Side-chain replacements in a minibinder against HypA

The target was the hydrogenase maturation factor HypA.

Target sequence: MHEITLCHHAMEIMQQHARQNHARRITAVWFEIGAFSCVEAESLRFCFDMVCRGTLAEGCELHLLEQQAQCWCHDCRVDVQLLAPQVLVCPQCGGRNLRVQADDGLQLKRLEIE

Starting binder sequence: QRIIDFRNGSESGERIDSEMSRRDFARFLRELLRRNGIRVSEAKFRRLVRRYYDLFSGFDPAAV

In silico complex, binder last:
């Protein structure tokens, strides 16, 4: 599962920054889940809770920001939000002339430390 | 409390690497199990590594 690997790497980055700032604890973290990613938020929460046990981040607040499946429609010349990431058609005109703008990965956005 | 912000915007933030070597994954899994007080036999541990690492290593029947 991608989620446990992502949580592991996320934890490495979180701890590195916490140590660099001489933090005693990590109290909250914010991630953004790319709209075109294969990451499921509930699976990520479960894996994150497990990975945090025994670390500086144990018990921290987990904030997951799910990105909208945003694209540019060249025919309508507007930004559109897809009905679903797998449905690559403009919801306004039904066309497929789209430029993907949303991400396909997980991003670390913010960290709260003590 | 202190806040560390990683770049703002839809393309910003620190992207989390989704790939890990088999050796590093096995090491991580052992430590994870140990921290959570979970004991497994070596045979089961090897199956867990194979099951989860092989799934992550990009096996996708649709991509074949």
């Amino acid at each position: 599962m991608h989620e446990i690997t992502l949580c592991h790497h996320a934890m490495e980055i979180m701890q590195q920054h916490a140590r660099q700032n001489h933090a005693r604890r990590i109290t909250a973290v914010w991630f953004e889940i790319g709209a075109f990613s294969c990451v499921e938020a509930e699976s990520l929460r479960f894996c994150f809770d497990m990975v945090c046990r025994g670390t500086l981040a144990e018990g921290c607040e987990l904030h997951l920001l799910e990105q909208q499946a945003q694209c540019w429609c060249h025919d309508c010349r507007v930004d559109v939000q897809l009905l679903a990431p797998q449905v690559l058609v403009c919801p306004q005109c039904g066309g497929r002339n789209l430029r993907v703008q949303a991400d396909d990965g997980l991003q670390l956005k913010r960290l709260e430390i003590e | 409390q202190r806040i560390i912000d990683f770049r703002n915007g839809s393309e910003s933030g620190e992207r989390i690497d989704s790939e890990m070597s088999r050796r590093d994954f096995a090491r991580f899994l052992r430590e994870l199990l140990r921290r959570n007080g979970i004991r497994v036999s070596e045979a089961k541990f090897r199956r867990l590594v194979r099951r989860y690492y092989d799934l992550f290593s990009g096996f996708d029947p649709a991509a074949v």

All structures and binding effects described here were computed, and none was measured.

1. With the starting design as the baseline, the first variant changed phenylalanine 28 to aspartate and was expected to be a weaker binder. Phe28, in the binder's first helix, had rested against Ile4, His8 and Val51 of the target, a largely nonpolar patch that suits an aromatic ring. The variant could not be placed reliably on the target, so its contacts were unknown. A short, charged side chain probably covered the patch poorly and would have been costly to remove from water. The baseline was kept.

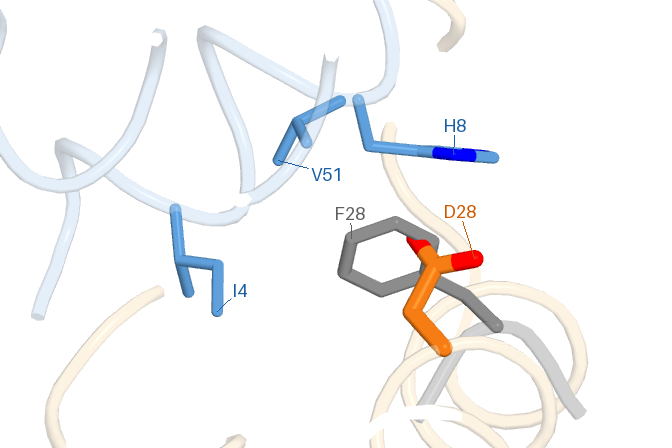
Phenylalanine 28 to aspartate, with the old side chain in gray, the new one in orange, and target residues Ile4, His8 and Val51 in blue. Throughout, dashed lines are the polar contacts of just the one model drawn; the text counts only contacts that most of the models share.

2. Changing arginine 35 to tyrosine, further along the same helix, gave a predicted loss. Arg35 had donated hydrogen bonds to the target backbone at Val51 and Arg53 and had lain against Gly54. No dependable model of the new complex emerged. Arginine can reach several backbone carbonyls at once, an arrangement that a rigid ring with a single hydroxyl presumably could not reproduce.

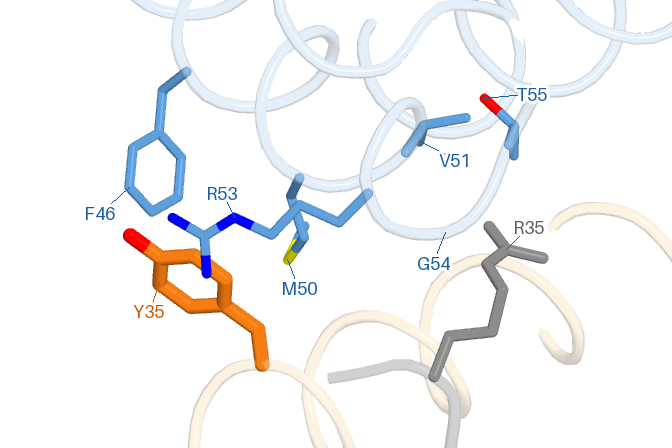
Arginine 35 to tyrosine, shown with target residues including Val51, Arg53 and Gly54.

3. The replacement of arginine 15 to serine, in a binder loop, left predicted binding about the same. Arg15 had formed a salt bridge with target Asp104, leaned on target Gln107 and bonded to that glutamine through its own backbone. Serine gave up the salt bridge but kept the backbone bond and added another hydrogen bond to Gln107. Elsewhere, binder Glu11, Glu14 and Asn36 gained hydrogen bonds, while binder Arg2 lost its packing against target Asn21. Either the salt bridge contributed little or the new bonds made up for it. Arg15 was retained.

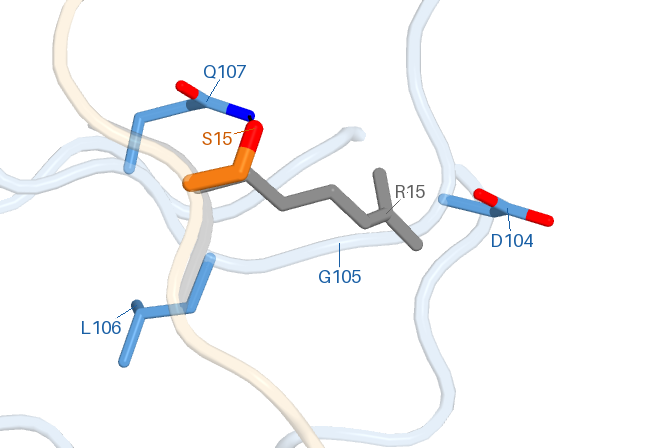
Arginine 15 to serine, beside target residues Asp104, Gly105, Leu106 and Gln107.

4. Changing phenylalanine 28 to serine was predicted to impair binding. The ring that had covered target Ile4, His8 and Val51 was again removed, and the binder's position again became uncertain. Because serine is neutral, the charge of aspartate could not be the whole explanation at this site. Together the two variants suggested a need for a large nonpolar side chain.

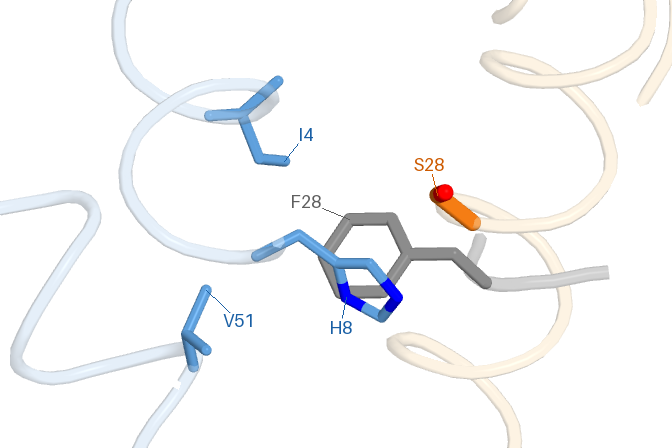
Phenylalanine 28 to serine, with target residues Ile4, His8 and Val51.

5. The variant that changed methionine 20 to tyrosine was expected to be a weaker binder. From its loop, Met20 had fitted against Thr5, His8 and His9 on a target helix. Where the tyrosine would sit could not be established, since the complex was not modelled with confidence. Methionine is slender and flexible, and a broad, stiff ring may have been unable to follow the same surface.

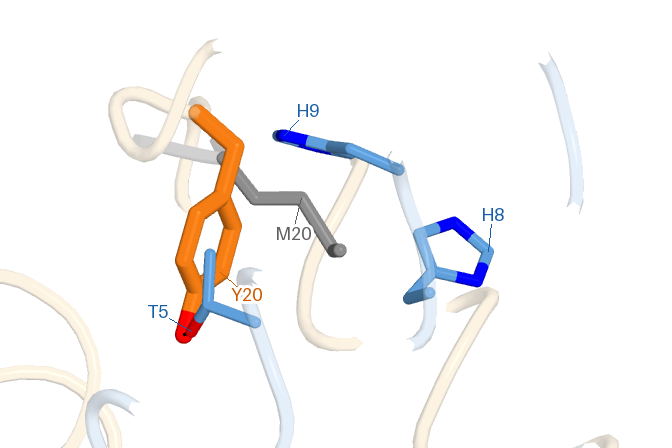
Methionine 20 to tyrosine, with target residues Thr5, His8 and His9.

6. A predicted loss followed the change of asparagine 36 to aspartate in the first helix. Asn36 had made a hydrogen bond to target Arg53, whereas the variant had no well-defined binding position. A negative charge near an arginine might have seemed attractive, but aspartate lacks the amide's ability to donate a hydrogen bond and is harder to strip of water. Either difference could have outweighed the attraction.

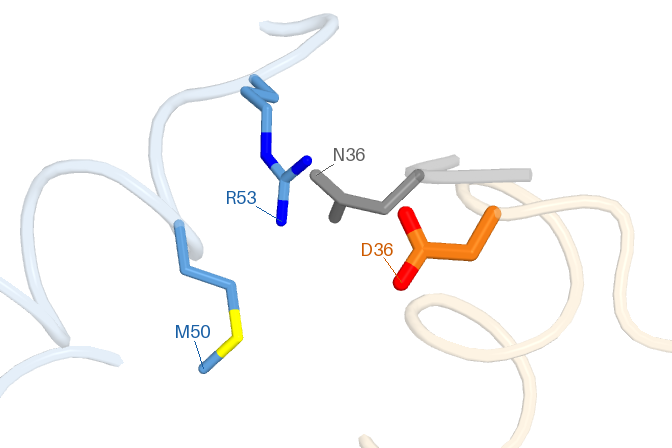
Asparagine 36 to aspartate, near target residues Met50 and Arg53.

7. Changing methionine 20 to aspartate was predicted to impair binding. It removed the side chain that had lain along target Thr5, His8 and His9, and no trustworthy arrangement of the complex was found. With both a bulky ring and a short acid disfavored, the position appeared to suit the length, flexibility and nonpolar character of methionine.

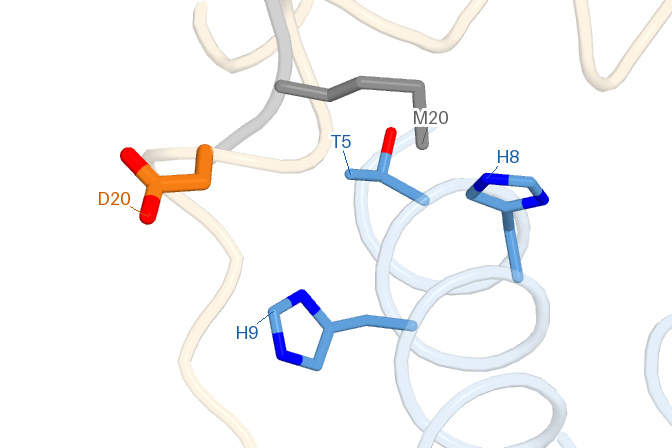
Methionine 20 to aspartate, with target residues Thr5, His8 and His9.

8. The change of glycine 58 to serine, in the loop near the binder's C terminus, gave a predicted gain. Gly58 had made no lasting contact with the target, and serine only grazed target Met1. The clearer differences lay elsewhere: binder Phe59 settled against target Met50, binder Pro61 met target Phe46, and binder Asn36 gained a hydrogen bond to the backbone of Met50. Serine allows fewer backbone conformations than glycine, so it may have steadied the loop in a shape that brought its neighbors to the target. This variant became the baseline.

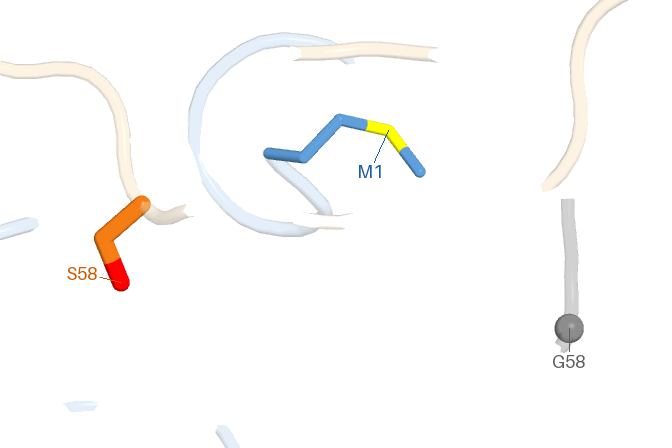
Glycine 58 to serine, with target residue Met1.

9. On the baseline carrying Ser58, changing aspartate 17 to serine made no appreciable difference to predicted binding. Both residues lay against target His9 from the same loop position, which suggested that the contact did not depend on a negative charge. The replacement was not carried forward.

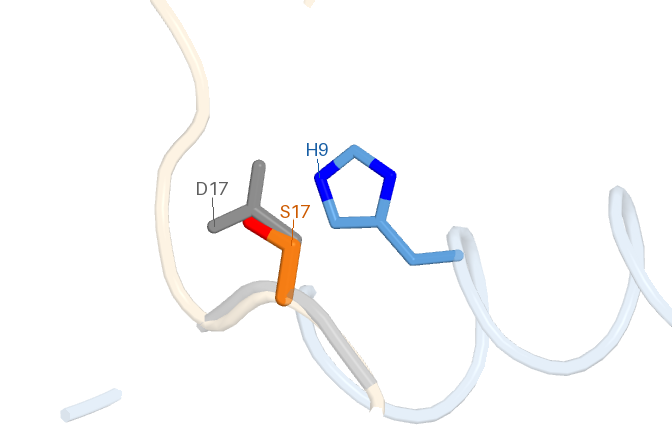
Aspartate 17 to serine, beside target residue His9.

10. The variant that changed serine 12 to histidine was expected to bind about as well as the baseline. Ser12, in a loop, had been hydrogen-bonded to target Lys109. Histidine exchanged this for glancing contacts with target Asp103, Gln107 and Lys109, while binder Tyr52 came against target Met1. The lost bond was apparently minor or compensated, and Ser12 stayed.

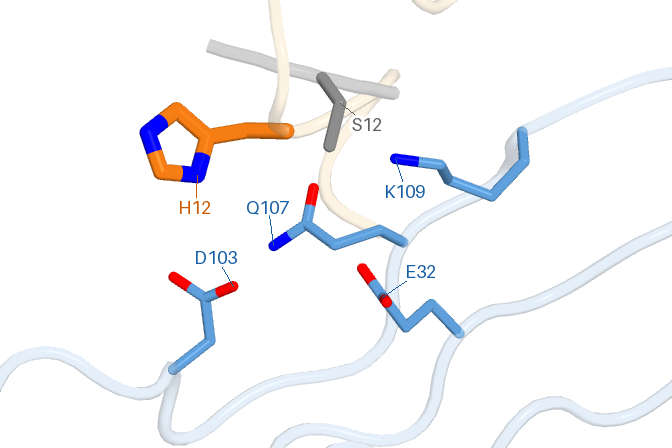
Serine 12 to histidine, with target residues Glu32, Asp103, Gln107 and Lys109.

11. Changing leucine 29 to phenylalanine, in the first helix, was predicted to improve binding. Neither side chain touched the target consistently in this comparison, so the contacts did not explain the result. The larger ring may have filled space within the binder and supported its binding face. The baseline now carried Phe29 and Ser58.

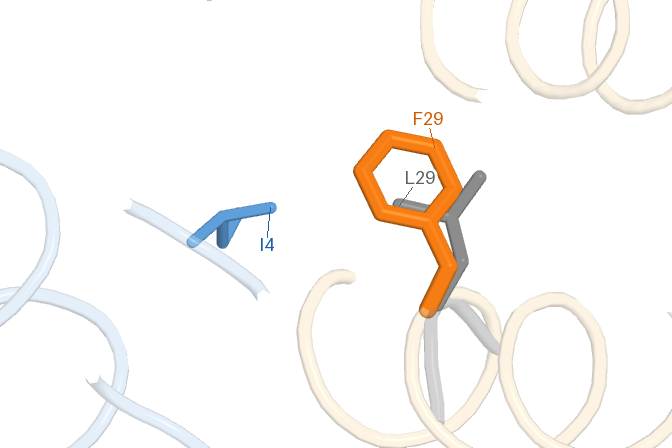
Leucine 29 to phenylalanine, with target residue Ile4.

12. The change of aspartate 17 to serine was repeated on this baseline, and predicted binding was essentially unchanged. As before, serine preserved the contact with target His9. Agreement between the two backgrounds strengthened the inference that the carboxylate was dispensable, although the baseline kept Asp17.

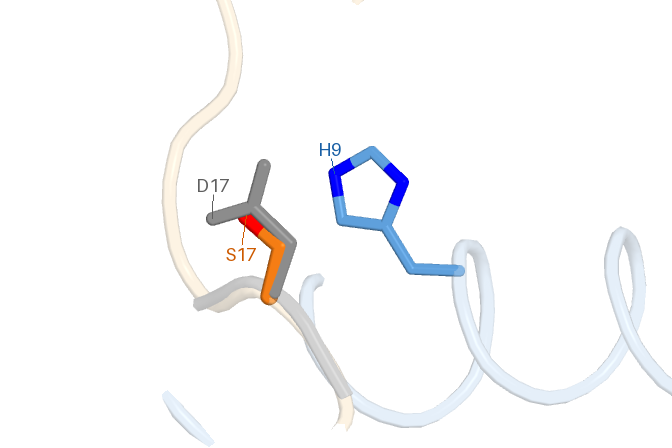
Aspartate 17 to serine, shown with target residue His9.

13. Changing asparagine 36 to valine produced a large predicted loss. In this baseline, Asn36 had rested against target Met50 and Arg53, with hydrogen bonds to Arg53 and to the backbone of Met50. The valine variant could not be positioned with any certainty. Its side chain forms no hydrogen bonds, and its branching close to the backbone is less suited to a helix. Taken with the aspartate result, this pointed to a need for the neutral amide, which can both donate and accept hydrogen bonds.

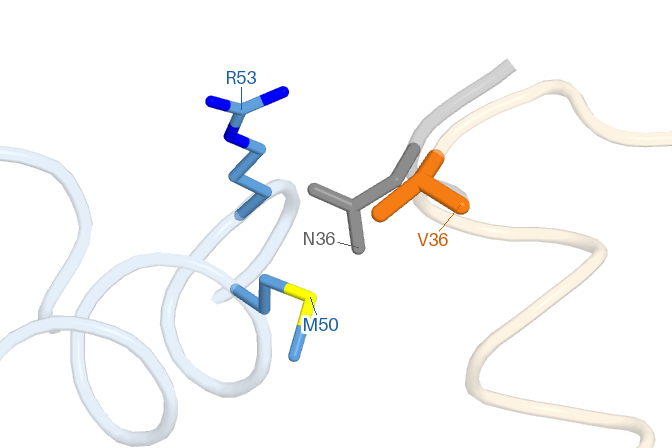
Asparagine 36 to valine, near target residues Met50 and Arg53.

14. The variant that changed phenylalanine 56 to glycine was expected to be a stronger binder. Phe56, in the loop after the second helix, had leaned on target His2, whereas glycine only brushed target Met1. Binder Tyr52 now reached target Ile4, and the backbone of binder Phe59 bonded to target Ser43. In exchange, binder Ser18 and Leu32 lost contact with target Leu6 and Ile4, respectively. Removing the ring may have given the loop the room or flexibility to settle more favorably. Gly56 joined Phe29 and Ser58 in the baseline.

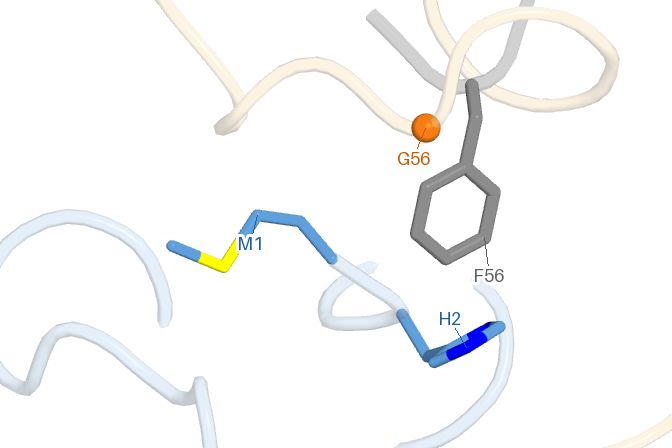
Phenylalanine 56 to glycine, with target residues Met1 and His2.

15. Changing glutamate 14 to aspartate was predicted to impair binding. From its loop, Glu14 had lain against target Ile13, hydrogen-bonded to His17 and paired its backbone with that of Leu108. Aspartate made only faint contact with target Leu106, Gln107 and Leu108. Binder Ile3, Ile4 and Asp17 also lost packing contacts, although binder Arg15 gained a salt bridge to target Asp103 and binder Ser18 regained target Leu6. Since the charge was conserved, the shorter reach of aspartate or its different backbone preferences were the likely cause.

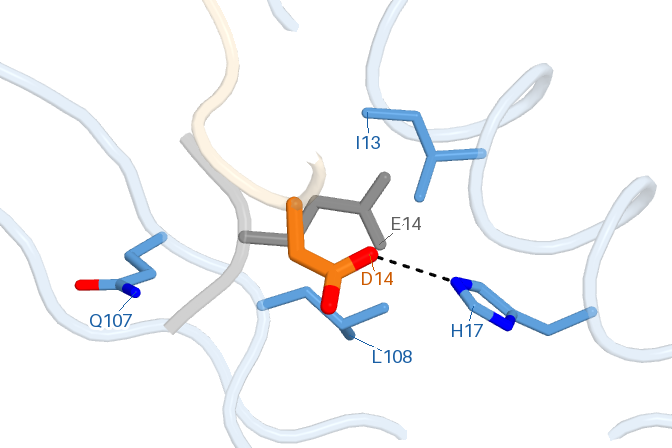
Glutamate 14 to aspartate, with target residues Ile13, His17, Gln107 and Leu108.

16. In the second helix, changing tyrosine 52 to tryptophan led to a predicted loss. Tyr52 had sat against target Ile4, while tryptophan instead made a backbone hydrogen bond to target His2. Binder Leu32 recovered its contact with target Ile4, but binder Phe29, which touched that residue in this baseline, lost it. Binder Ile16 also parted from target Phe31, and binder Phe59 lost its bond to target Ser43. The larger ring probably disturbed the fit around target Ile4.

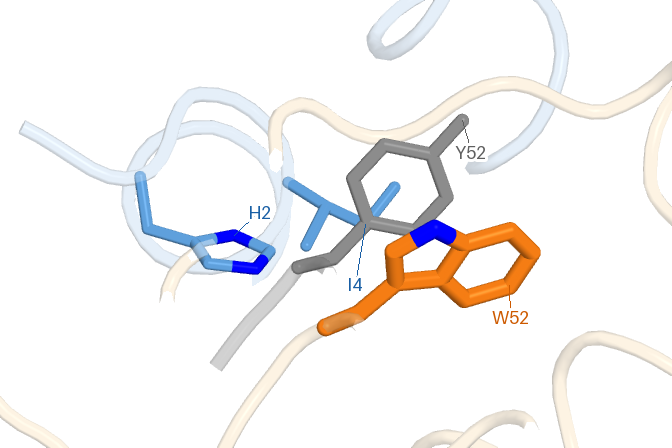
Tyrosine 52 to tryptophan, with target residues His2 and Ile4.

17. The variant that changed phenylalanine 59 to glutamate was expected to be a weaker binder. Phe59, in the C-terminal loop, had nestled among target Ile4, Phe46, Cys47 and Met50, with its backbone bonded to Ser43. Glutamate held no stable contact with the target. Binder Ser18, Arg35 and Asp60 picked up contacts, while binder Ile16 and Phe29 lost theirs with target Phe31 and Ile4, respectively. A carboxylate was presumably a poor match for this hydrophobic surface, and the baseline was kept.

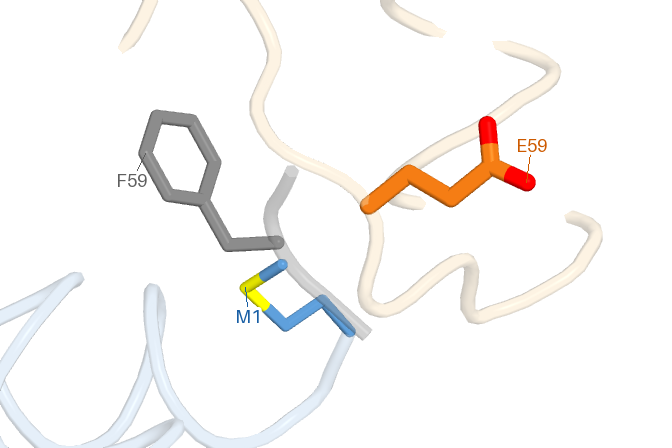
Phenylalanine 59 to glutamate, with target residue Met1.

The best design overall combined leucine 29 to phenylalanine, phenylalanine 56 to glycine and glycine 58 to serine. It was expected to be a much stronger binder than the starting design, and its interface was modelled with confidence.

Final binder sequence: QRIIDFRNGSESGERIDSEMSRRDFARFFRELLRRNGIRVSEAKFRRLVRRYYDLGSSFDPAAV

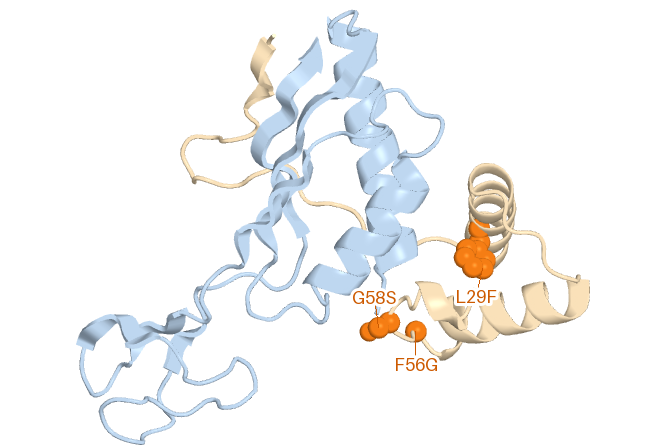
The final complex, with the target in pale blue, the binder in pale orange and the side chains that differ from the start as orange spheres.

Taken together, the predictions favored a binder that covered the target's helices with well-fitted nonpolar side chains. Binder Phe28 lay over target Ile4, His8 and Val51, binder Phe59 over target Ile4, Phe46, Cys47 and Met50, and the flexible binder Met20 along target Thr5 and His8. Tyrosine was preferred to tryptophan at position 52, and phenylalanine to leucine at position 29. At the edge of this surface, binder Arg35 and Asn36 supplied hydrogen-bond donors to the target backbone around Met50 to Arg53. Glycine at position 56 and serine at position 58 were favored, probably because they helped to place the loop bearing Phe59.

Along the target's C-terminal strand, the model relied on backbone pairing by binder Arg2, Ile4, Phe6, Glu14 and Ile16. Of these, only position 14 was varied, and it favored the longer acid, glutamate. Positions 12, 15 and 17 tolerated the polar replacements tried. The predictions argued against small polar or acidic residues at the nonpolar anchors, bulkier rings at positions 20 and 52, and giving up the hydrogen-bonding groups of Arg35 and Asn36.